# Design review: an antibody Fv against a BrnT family toxin

Target, a BrnT family toxin from Alphaproteobacteria: MKIKGIYWDDGNISHCQKHGVSIAEIEYVLHRVEFRIPDPFPNEPRYRTAGETAEGRYVFIVYMEYTKDDEMYLRPISTRYMHRKEIKKYEQFKKTMDKSTN

Starting Fv: VH: QVKLVQSGAEVKKPGASVKVSCKASGYDIDDYPTAWVRQAPGQGLEWIGEIDPDYGETNYAQKFQGRATMTADTSTSTVYMELSSLRSEDTAVYYCARTPWLLGLFLVWGQGTTVTVSS VL: DIQMTQSPSSLSASVGDRVTITCQASQDISNDLNWYQQKPGKAPKLLIYYKGRRASGVPSRFSGSGSGTDYTFTISSLQPEDIATYYCQQFYRYPFTFGGGTKVEIK

Co-folded model of the target and the binder:
Amino acid sequence: MKIKGIYWDDGNISHCQKHGVSIAEIEYVLHRVEFRIPDPFPNEPRYRTAGETAEGRYVFIVYMEYTKDDEMYLRPISTRYMHRKEIKKYEQFKKTMDKSTN
Amino acid sequence: QVKLVQSGAEVKKPGASVKVSCKASGYDIDDYPTAWVRQAPGQGLEWIGEIDPDYGETNYAQKFQGRATMTADTSTSTVYMELSSLRSEDTAVYYCARTPWLLGLFLVWGQGTTVTVSS
Amino acid sequence: DIQMTQSPSSLSASVGDRVTITCQASQDISNDLNWYQQKPGKAPKLLIYYKGRRASGVPSRFSGSGSGTDYTFTISSLQPEDIATYYCQQFYRYPFTFGGGTKVEIK
Repeated sequence: MKIKGIYWDDGNISHCQKHGVSIAEIEYVLHRVEFRIPDPFPNEPRYRTAGETAEGRYVFIVYMEYTKDDEMYLRPISTRYMHRKEIKKYEQFKKTMDKSTN
Repeated sequence: QVKLVQSGAEVKKPGASVKVSCKASGYDIDDYPTAWVRQAPGQGLEWIGEIDPDYGETNYAQKFQGRATMTADTSTSTVYMELSSLRSEDTAVYYCARTPWLLGLFLVWGQGTTVTVSS
Repeated sequence: DIQMTQSPSSLSASVGDRVTITCQASQDISNDLNWYQQKPGKAPKLLIYYKGRRASGVPSRFSGSGSGTDYTFTISSLQPEDIATYYCQQFYRYPFTFGGGTKVEIK
């Protein structure tokens, strides 16, 4: 997925960091989104994704797609570090989807 | 070996309910959502909804909201889908399928359960 | 709901032919599209996900492409075992929806 950038405003910048995930970590992961699924809460189009930071920490991000001047941005909504059970699910998921590289 | 095995064929009258089971082996059903997809005779595929047993969360297509109920019993590794107020157009093969955590796709499918609704 | 219009509804081709199936979404689905193969009496089988990625063990003759609302599934050289019905499926929005299917037969 190619994006122009990550969109920050007064509505999301402190909320996305309230669980300790930094802007730098959020941006690192969102520039590298490989897999996503829609968020089932229906009031606006949101997506769930997960990834590793450059330091090897595991984060879960809810975001939306935001189009401005025909360029796509990702606007983070909420973020957190994964629980241990979620890290196991993520690693199993990646193994399953990466089997085609053999 | 990951496998989904569904309950047998059902014949129902209009107005009745049906409950289809989907028994998983080779994995922990708490680790993956399970979706239900149906296929009417000679027709295409229709997503009914999904359940994530880890949090007890369900998500139904609006068409089935109020008629479909999905549950899970982790002690027996079984997911259930119940469809109430059956009509003739509910005649279909009903499949359960495991979904990956972060993609809306269906890798592992049950064998299907034929439900026939006729007077 | 996002409607998926698949064409053709059926086709016949010879072994070795290139087969092309198209799927059109009622709105932009941002490449969130999968392709399945279904043989009679069997559950569907995932072939292509996220527009163009092959699932594990899927032969290289199967491919997908497209963007926006228009997506294409291709069998580069049709084989006898490819007789099946093929479905596209979007996962951009709930509810997930499928195309109407394309039945592929050998002449």

Residues are numbered sequentially along each chain, not by an antibody scheme. At the site, the heavy-chain CDR-H3 loop meets a hydrophobic patch that includes target F35, F60, Y90, F93 and M97. CDR-H1 and CDR-H2 face the charged helical stretch around target K85 and K89, while light-chain CDR-L3 lies against target P38, P40 and Y47. All structures and binding changes here come from computational modelling, not measurement.

## Light-chain contacts and the neighbouring heavy-chain loops

Each candidate is made from the parent sequence, meaning the best design so far, and compared with it. The first, light-chain R54->L, is predicted to be neutral. Either side chain in this CDR-L2 position only grazes target S100, so the charge seems to matter little. The swap is not kept.

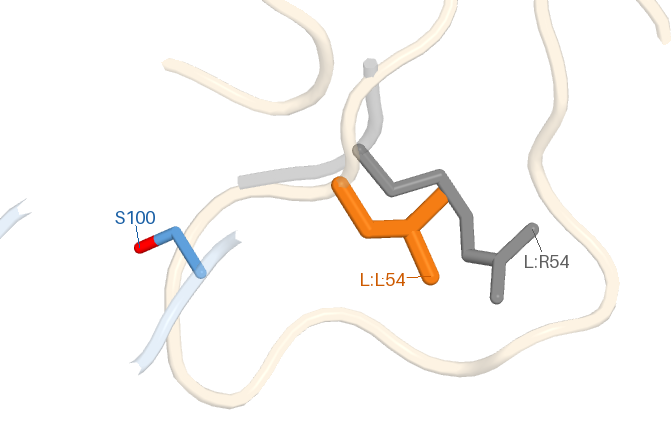
Light-chain R54->L beside target S100, with the old side chain gray, the new one orange and the target blue. Here and below, any dashes link polar atoms that lie close in one sampled model; the discussion ignores those that don't recur across predictions.

Light-chain Y49->W with Y94->F also leaves predicted binding about the same and is set aside. Framework position 49 trades a hydrogen bond to the target M97 backbone for one to S100. In CDR-L3, phenylalanine covers target P38 and P40 as tyrosine does, suggesting that the hydroxyl is dispensable.

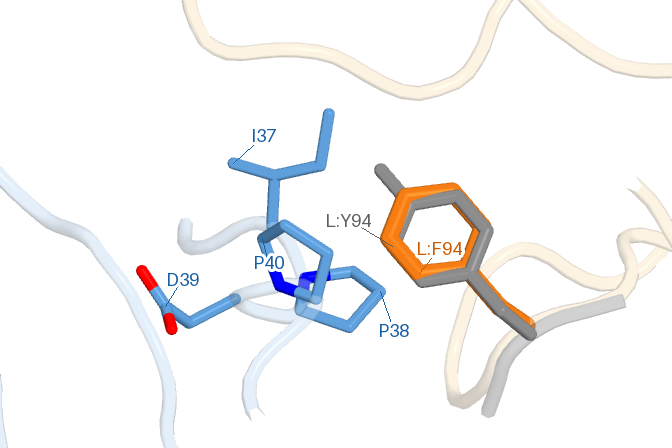
Light-chain Y94->F with target I37, P38, D39 and P40.

Combining heavy-chain G104->F with light-chain Y50->V and Y94->L is predicted to impair binding severely. In the parent sequence, the CDR-H3 glycine skims target I37, light-chain Y50 has no stable partner, and Y94 rests on target P38 and P40. The candidate cannot be placed reliably on the target, so crowding in CDR-H3 and loss of a ring against the prolines are only possible causes.

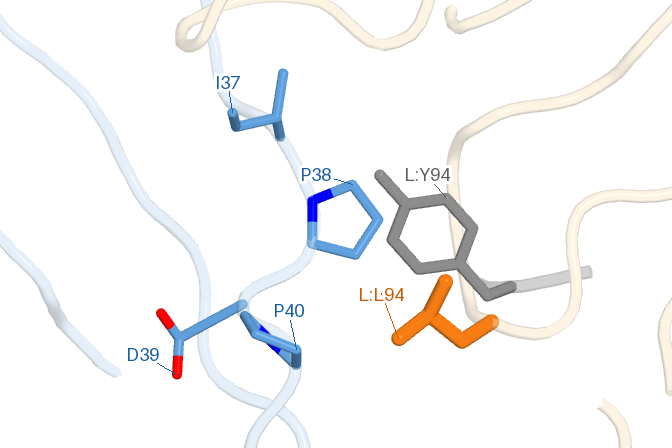
Light-chain Y94->L beside the target loop from I37 to P40.

For light-chain S56->L, Y92->W and F96->M, the predicted effect is strongly negative. S56 is peripheral, near target K99, but in CDR-L3, Y92 hydrogen-bonds to target Y47 and E65, and F96 lies on target I37 and P38. Disturbing that loop is a plausible cause, though no dependable complex emerges to show it.

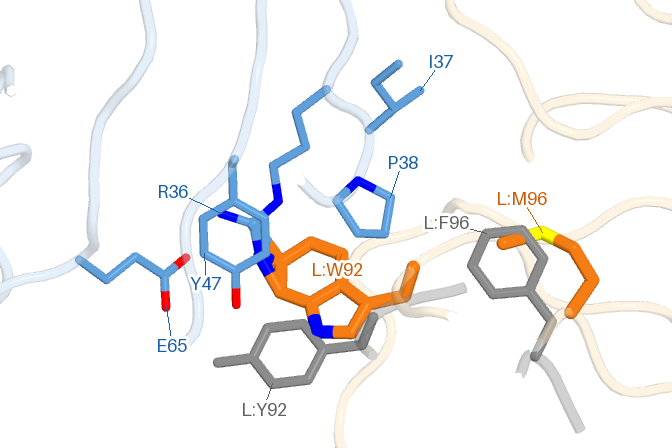
Light-chain Y92->W and F96->M with target I37, P38, Y47 and E65.

## The target helix and hydrophobic patch

Heavy-chain D54->H with L102->F is predicted to be highly deleterious. The swaps remove the CDR-H2 acid that pairs with target K85 and enlarge a CDR-H3 leucine fitted among target T49, A50, Y90 and F93. Either could be responsible, and the new binding geometry is uncertain.

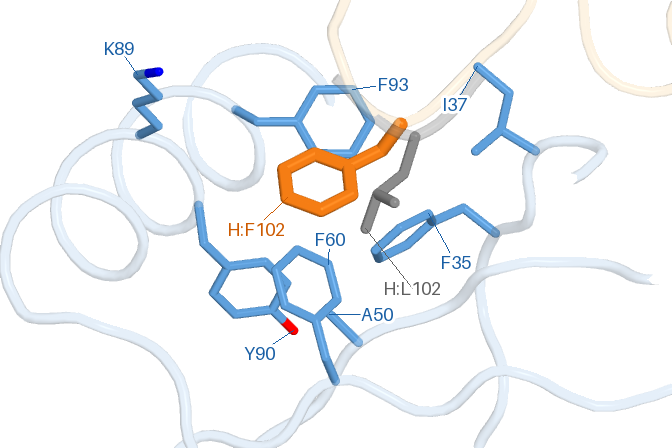
Heavy-chain L102->F among target F35, A50, Y90 and F93.

Heavy-chain Y32->V makes little predicted difference. This CDR-H1 tyrosine only brushes target Q92, and valine makes no lasting contact, so there appears to be little to lose. The parent sequence stays.

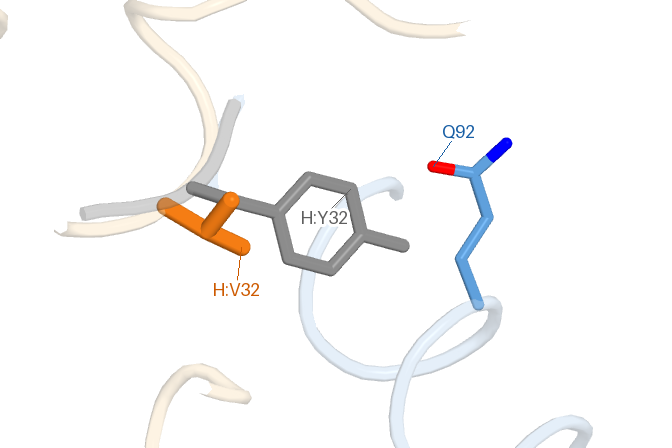
Heavy-chain Y32->V near target Q92.

Next door, heavy-chain D31->E is predicted to be neutral and is not kept. Aspartate sits at the edge of contact with target K85 and K89, and the longer acid only just reaches K89, adding no firm interaction.

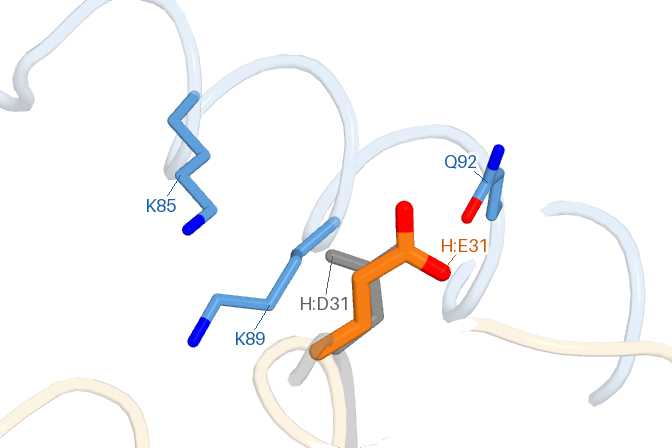
Heavy-chain D31->E with target K85, K89 and Q92.

Heavy-chain W101->K with L102->I has a large negative predicted effect. In the parent sequence, the CDR-H3 tryptophan spreads across target F60, M82, E86, K89 and Y90. Lysine would bring charge to a largely nonpolar surface, and isoleucine reshapes the neighbouring position. Without a reliable modelled complex, both explanations remain inferences.

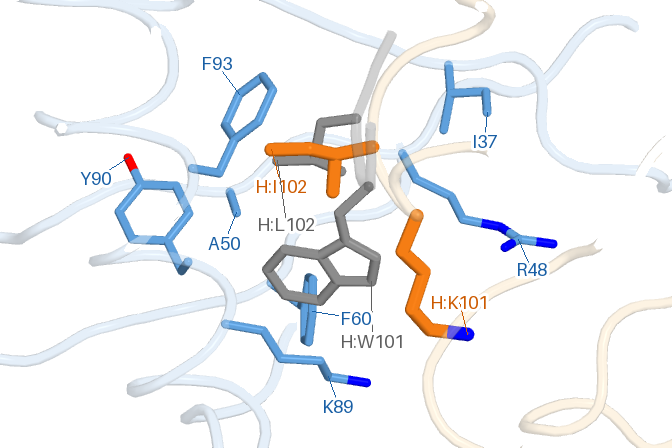
Heavy-chain W101->K and L102->I with target A50, F60, K89, Y90 and F93.

## Around target Q92, Y47 and F35

Together, heavy-chain Y32->F and Y55->F and light-chain Y92->N are predicted to improve binding. Heavy-chain F32 now sits against target Q92, and F55 in CDR-H2 replaces a hydrogen bond to target E86 with packing. The smaller light-chain N92 hydrogen-bonds to target Y47 but gives up the ring contact there and the bond to E65. Heavy-chain D52 also gains a salt bridge to target K89. No single swap can take the credit, and all three enter the parent sequence.

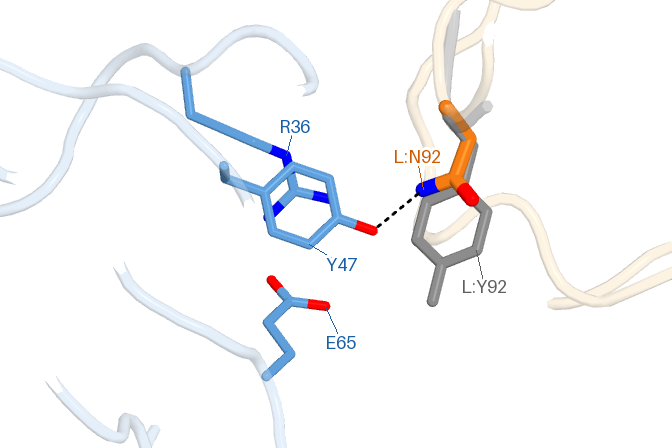
Light-chain Y92->N with target R36, Y47 and E65.

The predicted effect of heavy-chain L103->I with light-chain N31->G is positive, and both are carried forward. The CDR-H3 isoleucine contacts target F35 and M97 just as leucine does, and the CDR-L1 position has no steady partner before or after. Heavy-chain D31 gains contact with target Q92 while light-chain Y49 loses target S100, but these shifts do not clearly explain the gain.

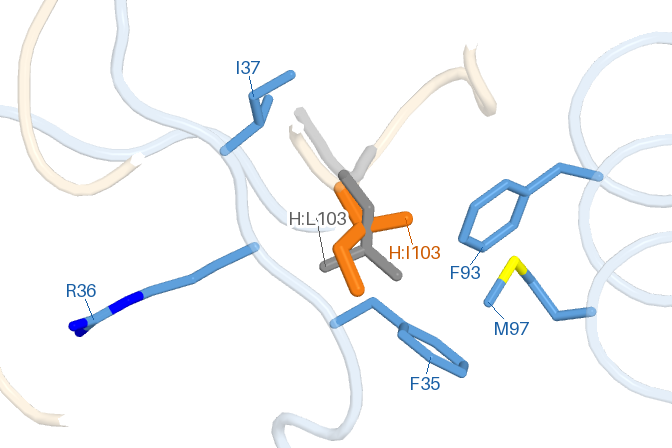
Heavy-chain L103->I among target F35, F93 and M97.

A candidate with heavy-chain F32->H and L102->W plus light-chain S30->V is predicted to be strongly deleterious. Beforehand, heavy-chain F32 contacts target Q92 and T96, while L102 nestles against target A50, Y90 and F93 and forms a backbone hydrogen bond with R36. Light-chain S30 is marginal. Tryptophan may not fit the leucine's space, but the complex is too uncertain to tell.

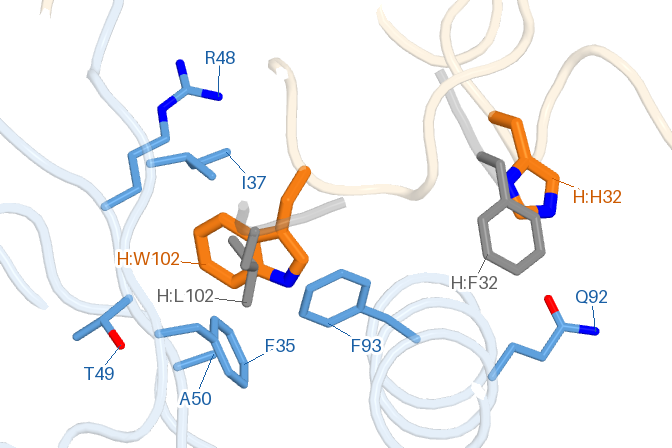
Heavy-chain L102->W and F32->H with target T49, A50, Q92 and F93.

On its own, light-chain R93->G is predicted to impair binding. The CDR-L3 arginine lies along target P45 and hydrogen-bonds to Y47, whereas glycine makes only a glancing contact with P38. The lost interactions probably account for the decline, perhaps along with a more flexible loop.

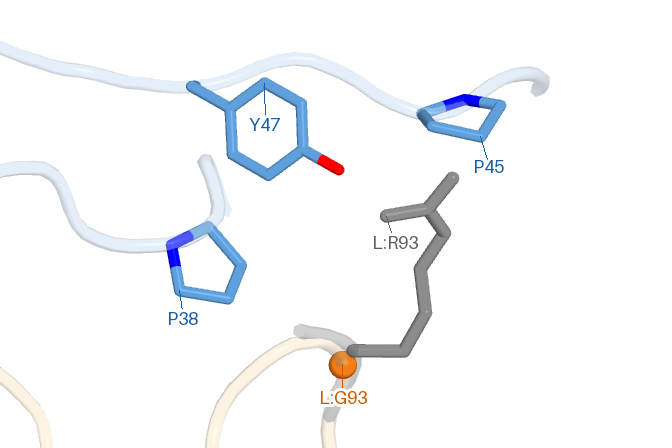
Light-chain R93->G with target P38, P45 and Y47.

Heavy-chain I103->W is predicted to impair binding sharply. The ring keeps target F35 but contacts F93 in place of M97. Its CDR-H3 neighbours gain contacts, yet CDR-H1 loses its salt bridge to target K88 and its packing against Q92. The extra bulk may shift how the Fv sits.

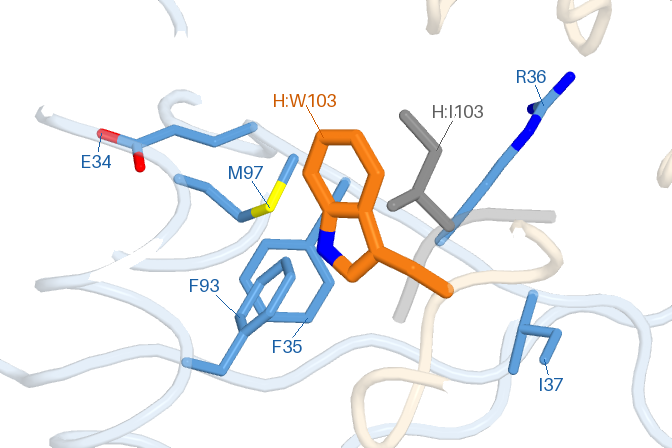
Heavy-chain I103->W among target F35, I37, F93 and M97.

## The helix lysines and the surface beside target F60

Heavy-chain D31->L is predicted to be beneficial and joins the parent sequence. By now the aspartate pairs with target K88 and contacts Q92. Leucine instead lies against K88 and K89, presumably using their hydrocarbon stems. Heavy-chain D28 also loses its salt bridge to target K88, but heavy-chain D30 gains one to K85, so the benefit may come from both packing and rearranged charge pairs.

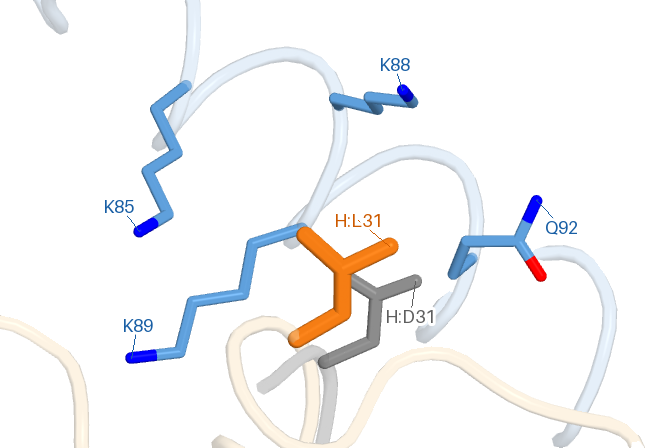
Heavy-chain D31->L with target K85, K88, K89 and Q92.

For heavy-chain W101->F with L107->D, the predicted effect is strongly negative. Phenylalanine keeps most of the tryptophan's partners and adds target F35, I37 and A50, but loses M82, while heavy-chain L102 leaves target T49. Position 107, also in CDR-H3, hardly reaches target T96 in either form. The smaller ring or the new charge could be at fault, and the contacts do not settle which.

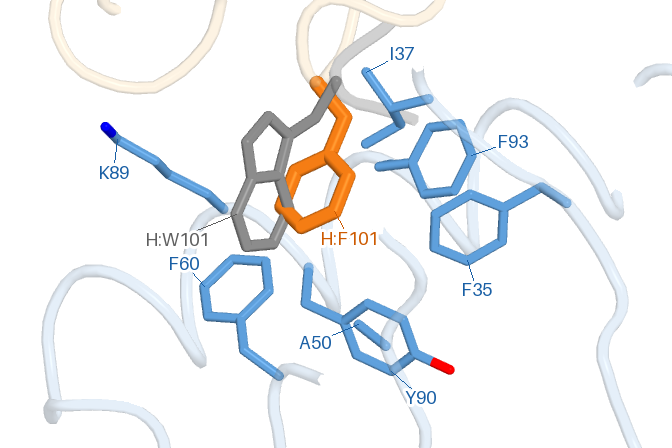
Heavy-chain W101->F with target F35, I37, A50, F60 and Y90.

Pairing heavy-chain D30->E with W101->F is predicted to be very deleterious. One swap lengthens the acid paired with target K85, and the other shrinks the ring spanning target F60, M82, K89, Y90 and F93. Both are chemically conservative, yet no trustworthy binding arrangement results.

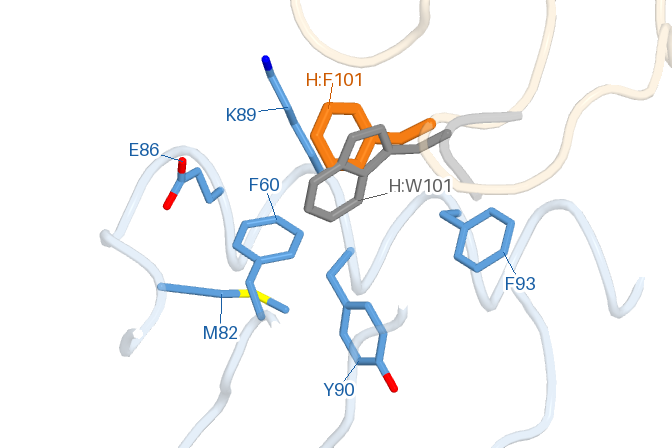
Heavy-chain W101->F with target F60, M82, E86 and Y90.

Heavy-chain D54->A and W101->F with light-chain R54->L are predicted to impair binding greatly. Alanine gives up a salt bridge, now to target K89, and phenylalanine again misses target M82. The light-chain swap has no stable contact and is neutral alone in the starting design, which points toward the heavy-chain pair.

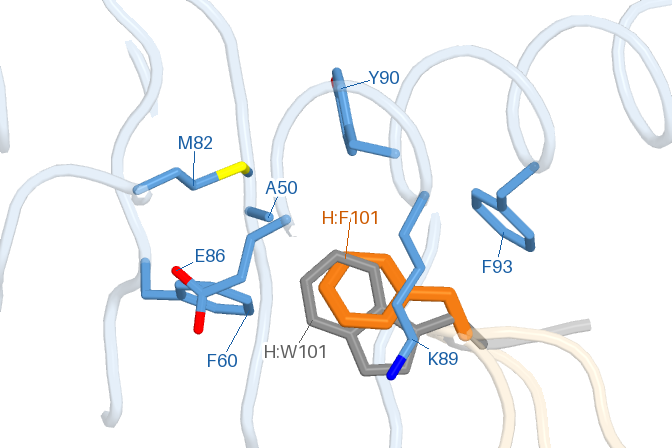
Heavy-chain W101->F with target F60, M82, K89, Y90 and F93.

## The whole interface

The best design carries heavy-chain D31->L, Y32->F, Y55->F and L103->I with light-chain N31->G and Y92->N. Its predicted binding is far better than that of the starting Fv, and its interface is modelled with confidence.

Final Fv: VH: QVKLVQSGAEVKKPGASVKVSCKASGYDIDLFPTAWVRQAPGQGLEWIGEIDPDFGETNYAQKFQGRATMTADTSTSTVYMELSSLRSEDTAVYYCARTPWLIGLFLVWGQGTTVTVSS VL: DIQMTQSPSSLSASVGDRVTITCQASQDISGDLNWYQQKPGKAPKLLIYYKGRRASGVPSRFSGSGSGTDYTFTISSLQPEDIATYYCQQFNRYPFTFGGGTKVEIK

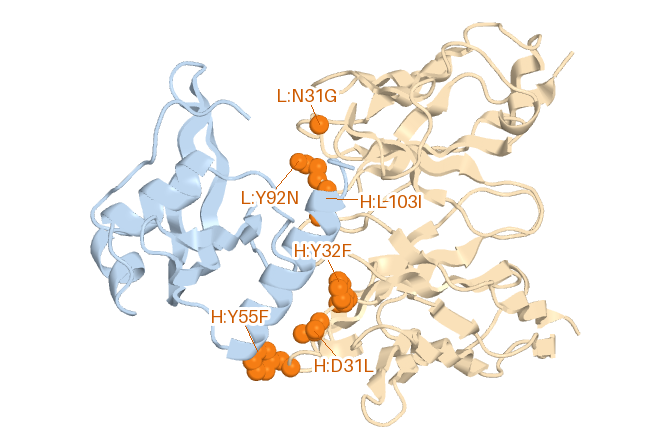
The final complex, with the target pale blue, the binder pale orange and side chains that differ from the start as orange spheres.

The predictions favor a closely fitted hydrophobic CDR-H3: heavy-chain W101 reaching target F60 and M82, L102 against target A50 and Y90, and a medium aliphatic residue such as I103 against target F35 and M97. Tryptophan at heavy-chain 103 is best avoided. Every candidate that alters heavy-chain 101 or 102 fares far worse, although each carries other swaps too.

Along the target's lysines, they favor leucine over aspartate at heavy-chain 31, with heavy-chain D30, D52 and D54 supplying salt bridges and F32 meeting target Q92. On the light chain, the favored design keeps D32 paired with target R36, a hydrogen-bonding residue at 92 for target Y47, and aromatic rings at 94 and 96 over target I37, P38 and P40. Light-chain R93 lies along target P45 and should not be cut back to glycine.